# Mutating a minibinder against a bacterial Fido domain-containing protein

The target is a bacterial Fido domain-containing protein.

Target sequence: MYTYLSEEYLPPLFGYLAERYAKIEEVPNYKDERTGYEKLLAVLEQARADTYYPELFDKVGYLLIQINKGHFFSNGNKRLALVATTVFLDINGKHLKALSKEEYRSLLGRLFPEYKDWSDFPDFSSTDFATYHLSIIIADSGTFGIVHDDLKMRVKAFFTEATE

Starting binder sequence: RLRFDASSLSPAEIGLAVLIILNRRFDGFSIEDLASAFRRYLEDNDESQADFLRRHGVDDDDDDSLRRAILRFLPRIYRR

A model of the two together, with the target as the first chain:
Amino acid sequence: MYTYLSEEYLPPLFGYLAERYAKIEEVPNYKDERTGYEKLLAVLEQARADTYYPELFDKVGYLLIQINKGHFFSNGNKRLALVATTVFLDINGKHLKALSKEEYRSLLGRLFPEYKDWSDFPDFSSTDFATYHLSIIIADSGTFGIVHDDLKMRVKAFFTEATE
Amino acid sequence: RLRFDASSLSPAEIGLAVLIILNRRFDGFSIEDLASAFRRYLEDNDESQADFLRRHGVDDDDDDSLRRAILRFLPRIYRR
């Protein structure tokens, strides 16, 4: 049985985003965006469904894709998707492997050969690099012609190979 | 190894656990900065710092008390 995210996990996620990113960009008051907040709660509940998401990485992929692409909030959807799925992995005893940036680029490039922009920044860890590019790939998947079912399979494959 | 049982954690402890997890995975804050972030979280969510300190065996409420309580909490979510 997995440990699931629920509403009690959301205030610290929002607080972390505000603390980390407030000096760089406007961080929305997520609770005031009531329609988006309710959609987020529905996604957390839907991820529990073993009929549709039988394995941990099916659930991870669902959470990451839905929160990233769902336009629940005025800003910060990619970052919210990353921090929520990171916490979900950790509370189930999993986390991304300590791969190098080169190893992550190779893995992501194999799973997403359509994606070409491998920008790197001085302060990126390997995990920052991998999750940054994965977030952009997911957000822009329609631009690359990656249909939803194919996106789900490739995202699941990423976590299957990259999580320990 | 992370050992996590949400059913045994208070809301303040869940909040702290989330902050610790994210701090660990995304080039974290110092322990002092983590304590400051958690203090803001407690204030913003109307959670009692005094109750949290007491729960973790820290009877003094000085500038270092929250850091000490956080350090006492860590073994509950990570295996030695």

All structures and binding effects described here are predicted by computer, not measured.

## 1. p.Phe4Ile/p.Asp46Gly

Binder Phe4, in a loop, rests against target Tyr9 and Ile91, while binder Asp46 has no stable target contact. The pair is predicted to be harmless but no improvement, so the starting design remains the incumbent. Ile4 touches only target Ile91, suggesting that its Tyr9 contact is dispensable.

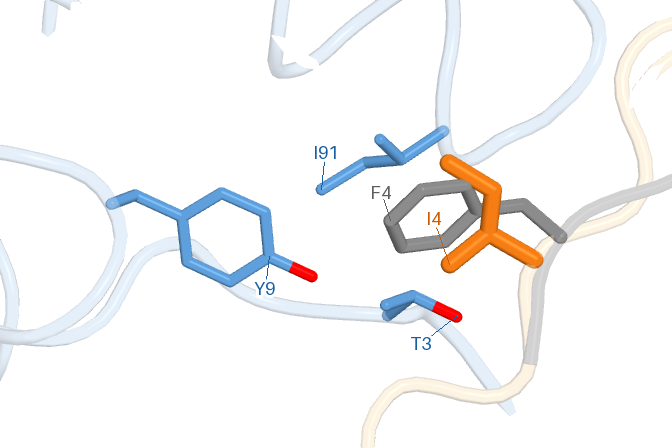
Position of p.Phe4Ile near target Thr3, Tyr9 and Ile91, with the old side chain gray, the new one orange and target residues blue. Only one of the repeated predictions is pictured each time, with dashes for its possible hydrogen bonds; a bond that most other predictions lack is treated as absent in the text.

## 2. p.Phe4Ile/p.Val18Ile

The same Phe4 mutation accompanies one at binder Val18, which sits in the first helix among target Tyr9, Pro12, Leu13 and Val87. This design is predicted to be very harmful. Ile18 keeps those neighbors, but binder Leu22 loses target Thr86 and binder Phe26 gains target Leu82. Since Ile4 was tolerated earlier, crowding by the larger Ile18 is the likelier cause.

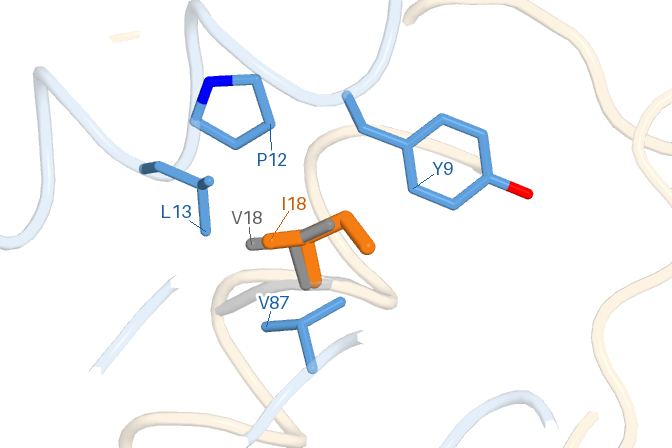
The p.Val18Ile site with target Tyr9, Pro12, Leu13 and Val87.

## 3. p.Arg25Leu

Binder Arg25, in the first helix, lies against target Thr86, forms a salt bridge with Asp90 and hydrogen-bonds to His95. Leucine is predicted to be severely harmful. No reliable bound arrangement emerges, plausibly because a hydrocarbon side chain can make neither polar interaction.

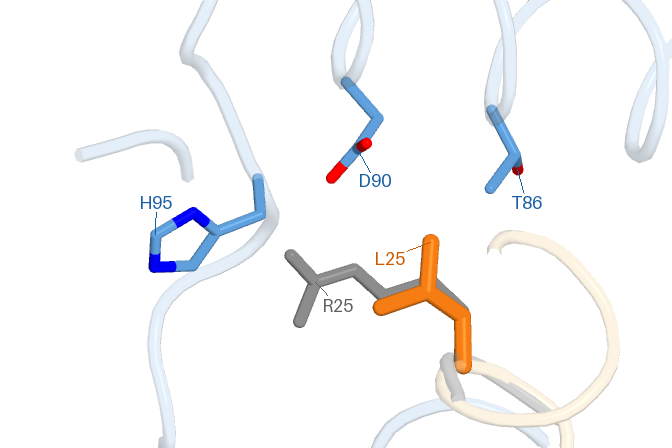
Target Thr86, Asp90 and His95 around p.Arg25Leu.

## 4. p.Phe4Tyr/p.Leu19Val

Binder Phe4 contacts target Tyr9 and Ile91, and binder Leu19 leans on target Tyr16 from the first helix. Together the mutations are predicted to be harmful. Tyr4 adds contact with target Thr3 and a hydrogen bond to Tyr9, but Val19 loses Tyr16, and binder Phe29 loses target Glu19. Valine may be too short, though neither mutation is tested alone.

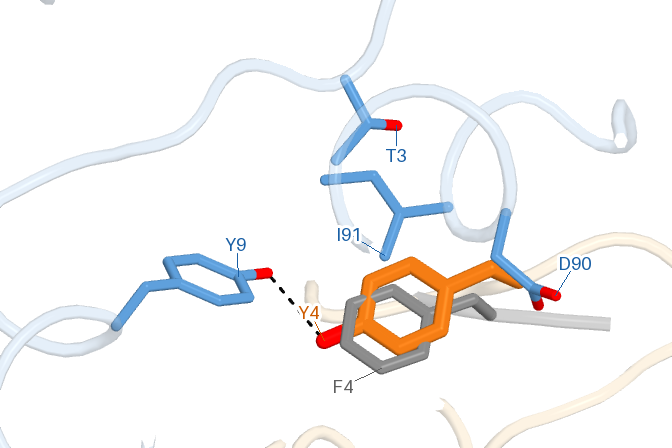
A view of p.Phe4Tyr with target Thr3, Tyr9, Asp90 and Ile91.

## 5. p.Gly15Leu/p.Leu22Ile

In the binder's first helix, Gly15 grazes target Pro12, and Leu22 nestles among target Tyr16, Val83, Thr86 and Val87. The combination is predicted to be very harmful. The binder cannot be placed with confidence. Added bulk at 15 or altered branching at 22 could each spoil a close fit.

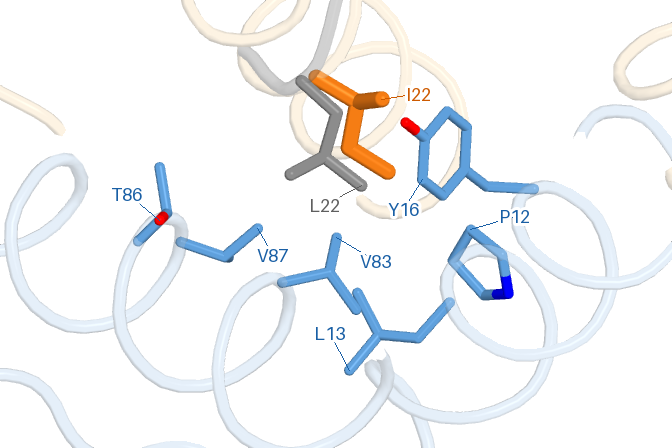
The p.Leu22Ile site among target Pro12, Leu13, Tyr16, Val83, Thr86 and Val87.

## 6. p.Leu2Met

Binder Leu2, in the opening loop, touches target Asp90. Methionine is predicted to be harmless, without displacing the incumbent. Met2 makes no lasting contact, while binder Tyr78 gains a hydrogen bond to target Asp90. The leucine probably contributes little.

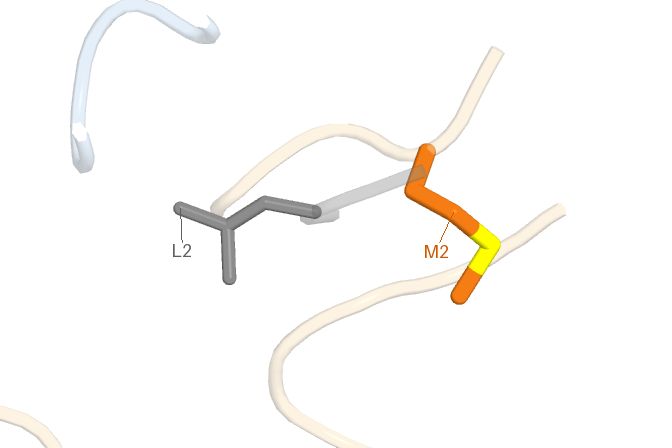
The p.Leu2Met site, with the old binder overlaid on the new pose and no target residue near enough to draw.

## 7. p.Phe26Pro

Just past the first helix, binder Phe26 contacts target Thr86 and hydrogen-bonds through its backbone to target Arg20. Proline here is predicted to be strongly harmful. The complex becomes uncertain, perhaps because proline both removes the aromatic ring and constrains the loop.

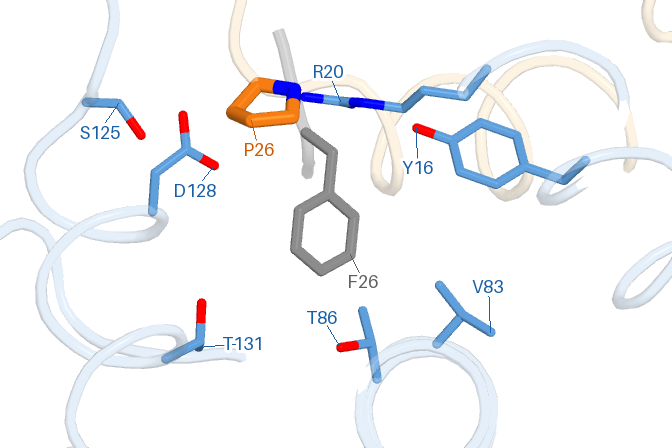
The p.Phe26Pro variant overlaid on the earlier pose, near target Tyr16, Arg20, Val83 and Thr86.

## 8. p.Leu22Tyr

Binder Leu22, bordered by target Tyr16, Val83, Thr86 and Val87, is now changed alone. The mutation is predicted to be very harmful. No convincing binding mode is found. This largely nonpolar site seems shaped for leucine, with little room for a hydroxyl-bearing ring.

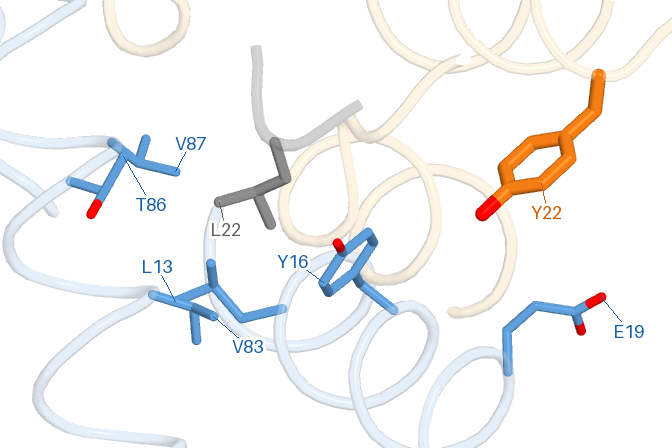
The p.Leu22Tyr variant overlaid on the earlier pose, among target Leu13, Tyr16, Val83, Thr86 and Val87.

## 9. p.Leu19Asp

Binder Leu19 covers part of target Tyr16. Aspartate is predicted to be severely harmful. The binder has no dependable placement. Like valine, aspartate is shorter than leucine, and its charge is probably costly to bury against an aromatic ring.

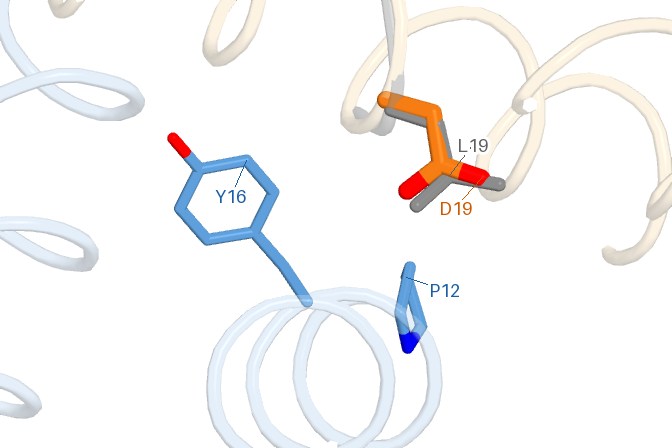
Target Pro12 and Tyr16 beside p.Leu19Asp.

## 10. p.Asn23Ala

Binder Asn23, in the first helix, only brushes target Tyr16. Alanine is predicted to be helpful, and this design becomes the incumbent. Ala23 has no stable target contact. Binder Ser36 gains a hydrogen bond to target Glu19, although binder Asp33 approaches that same negative charge and binder Leu22 loses target Thr86. Alanine's preference for helices may explain what these mixed changes do not.

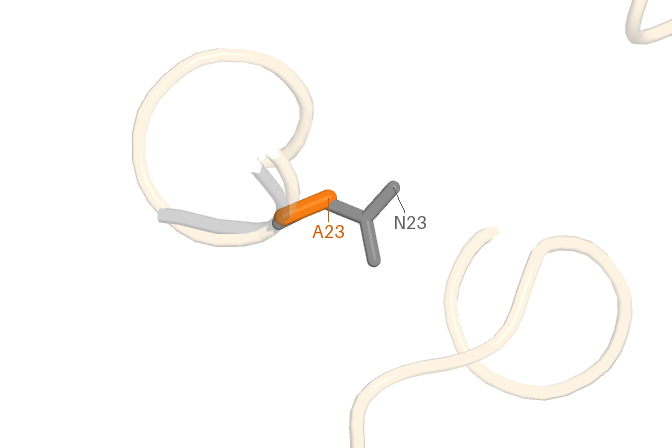
The p.Asn23Ala site, with no target residue close enough to show.

## 11. p.Val18Phe/p.Gly28Trp

Binder Val18 sits among target Tyr9, Pro12, Leu13 and Val87, while the backbone of binder Gly28, in a loop, hydrogen-bonds to target Arg20. The pair is predicted to be very harmful. Its bound position is unresolved. Either large ring could be obstructive.

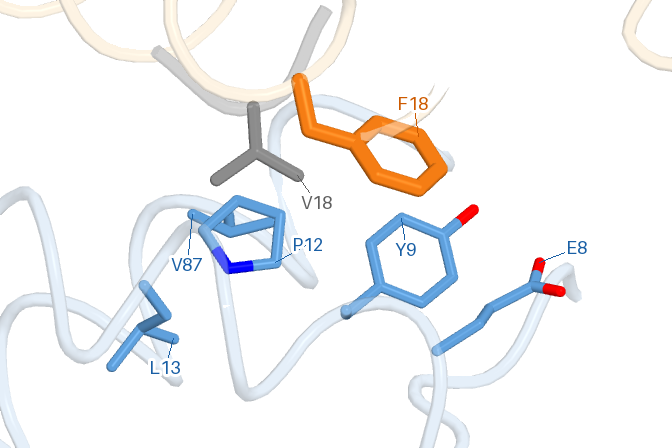
A view of p.Val18Phe with target Glu8, Tyr9, Pro12, Leu13 and Val87.

## 12. p.Arg25Asn/p.Phe26Asn

In the incumbent, binder Arg25 touches target Thr86 and His95 and pairs with Asp90, while binder Phe26 lies on target Val83 and Thr86. These mutations are predicted to be harmful. Asn25 hydrogen-bonds to target Asp90, Asn26 bonds to target Tyr16 and Arg20, and binder Arg24 takes over the salt bridge. Binder Asp27 loses its backbone bond to target Arg20. The new polar contacts apparently cannot repay what is lost.

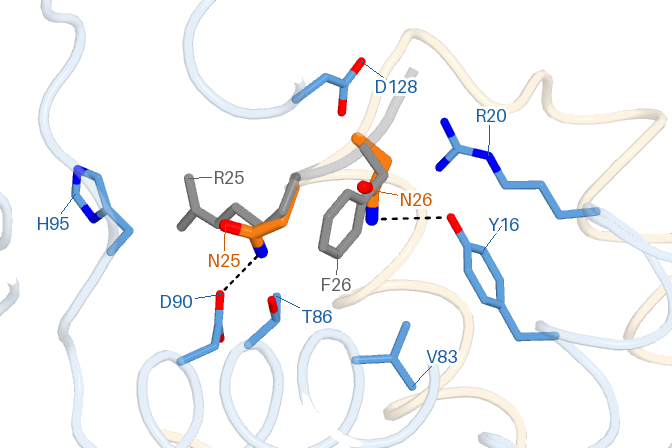
Both p.Arg25Asn and p.Phe26Asn, with target Tyr16, Arg20, Val83, Thr86, Asp90 and His95.

## 13. p.Tyr78Trp

Binder Tyr78, in the fourth helix, has no persistent target contact. Tryptophan is predicted to be harmless, and the incumbent stays. Trp78 only skims target Asp90, probably too lightly to matter.

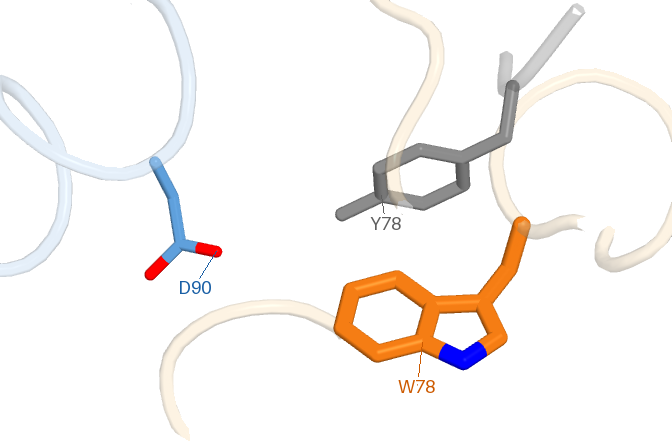
The p.Tyr78Trp site near target Asp90, with the old binder overlaid on the new pose.

## 14. p.Gly28Ala

Binder Gly28 offers its backbone to target Arg20. Adding a methyl group is predicted to be strongly harmful. Ala28 merely grazes target Tyr16 and Arg20, the backbone bonds from binder positions 27 and 28 to Arg20 disappear, and binder Phe29 loses target Glu19. The loop probably needs glycine's small size or unusual backbone freedom, which also fits the tryptophan result.

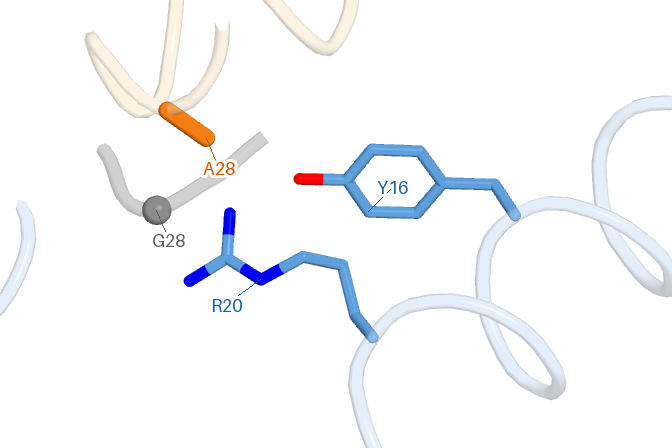
Target Tyr16 and Arg20 next to p.Gly28Ala.

## 15. p.Arg3Pro/p.Tyr78Leu

Neither binder Arg3, in the opening loop, nor binder Tyr78 consistently touches the target. The pair is predicted to be helpful and joins Ala23 in the new incumbent. Pro3 lightly contacts target Ile91, Leu78 makes no stable contact, and binder Phe4 loses target Thr3. Binder Arg80 gains a salt bridge to target Asp90 and a hydrogen bond to its backbone. This may explain the gain, but neither mutation can be credited alone.

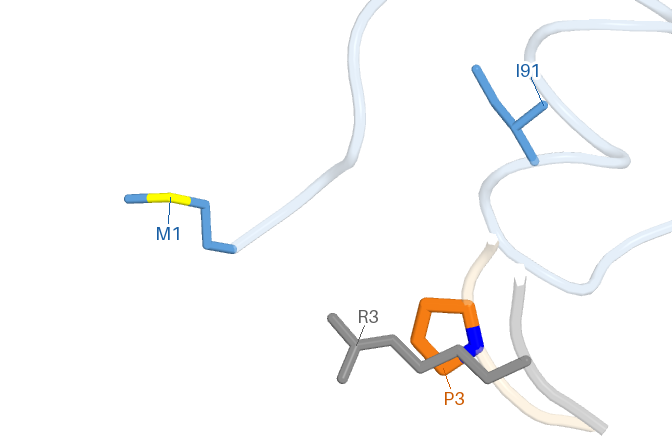
The p.Arg3Pro site with target Met1 and Ile91.

## 16. p.Phe26Thr

Binder Phe26 rests on target Val83 and Thr86. Threonine is predicted to be harmful. Thr26 instead touches and hydrogen-bonds to target Tyr16, and binder Gly28 loses its bond to target Arg20. As with asparagine, a small polar residue seems a poor substitute for the ring.

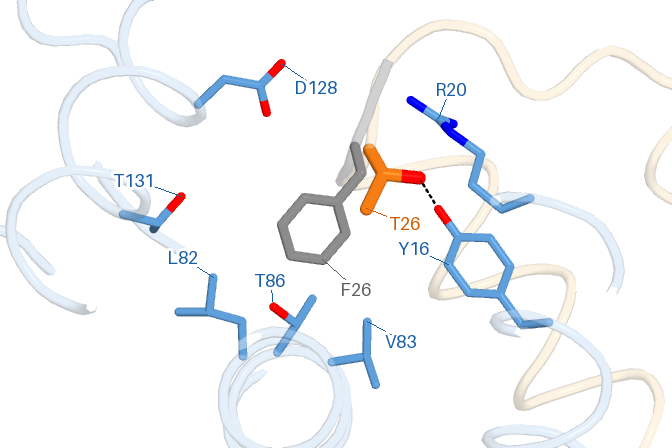
A view of p.Phe26Thr with target Tyr16, Arg20, Val83 and Thr86.

## 17. p.Asp33Glu

Binder Asp33, in the second helix, sits near the like charge of target Glu19. Lengthening it is predicted to be harmful. Glu33 stays negative and makes slight contact with Glu19, while binder Leu22 regains target Thr86. These contacts do not clearly explain the loss.

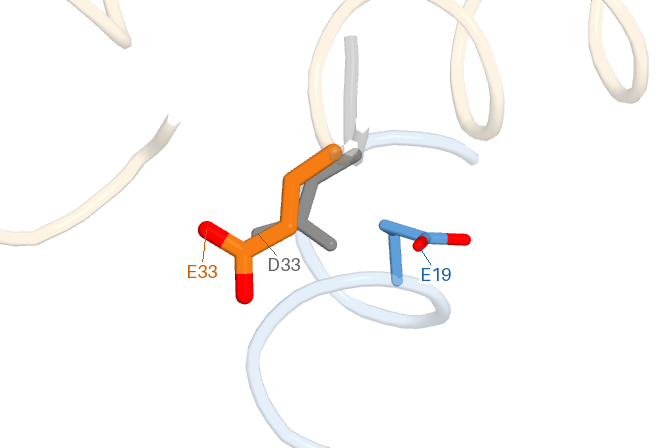
Target Glu19 beside p.Asp33Glu.

## What this target wants

The best design is design 15, carrying p.Arg3Pro/p.Asn23Ala/p.Tyr78Leu. It is predicted to be far better than the start, with a confidently modelled interface.

Final binder sequence: RLPFDASSLSPAEIGLAVLIILARRFDGFSIEDLASAFRRYLEDNDESQADFLRRHGVDDDDDDSLRRAILRFLPRILRR

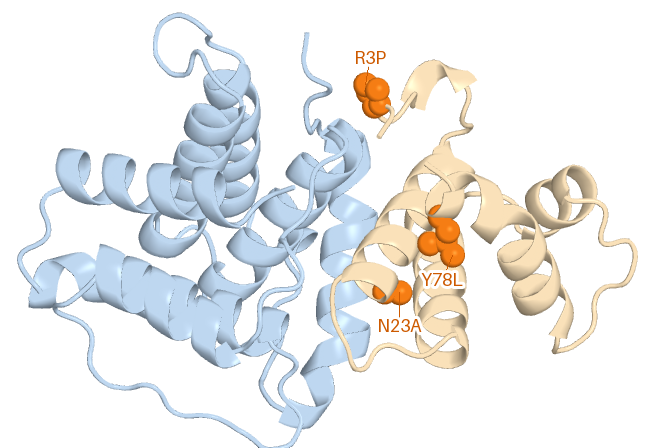
The final complex, with the target pale blue, the binder pale orange and side chains that differ from the start as orange spheres.

The predictions favor closely fitted hydrophobic side chains on the binder's first helix: Val18 against target Tyr9, Pro12, Leu13 and Val87, Leu19 against target Pro12 and Tyr16, and Leu22 against target Tyr16, Val83 and Val87. In the following loop, they favor aromatic Phe26 over target Val83 and Thr86, and Gly28 so that the backbone can reach target Arg20.

Positive side chains suit the target's acidic residues in these models. Binder Arg25 and Arg80 pair with target Asp90, and binder Arg40, never mutated here, pairs with target Glu19.

The predictions disfavor extra bulk at binder positions 18, 22 and 28, shorter or charged residues at 19, loss of Arg25, replacement of the Phe26 ring with proline or a small polar group, and glutamate at 33. The predicted gains come from positions with little direct target contact, while the central contact residues stay unchanged.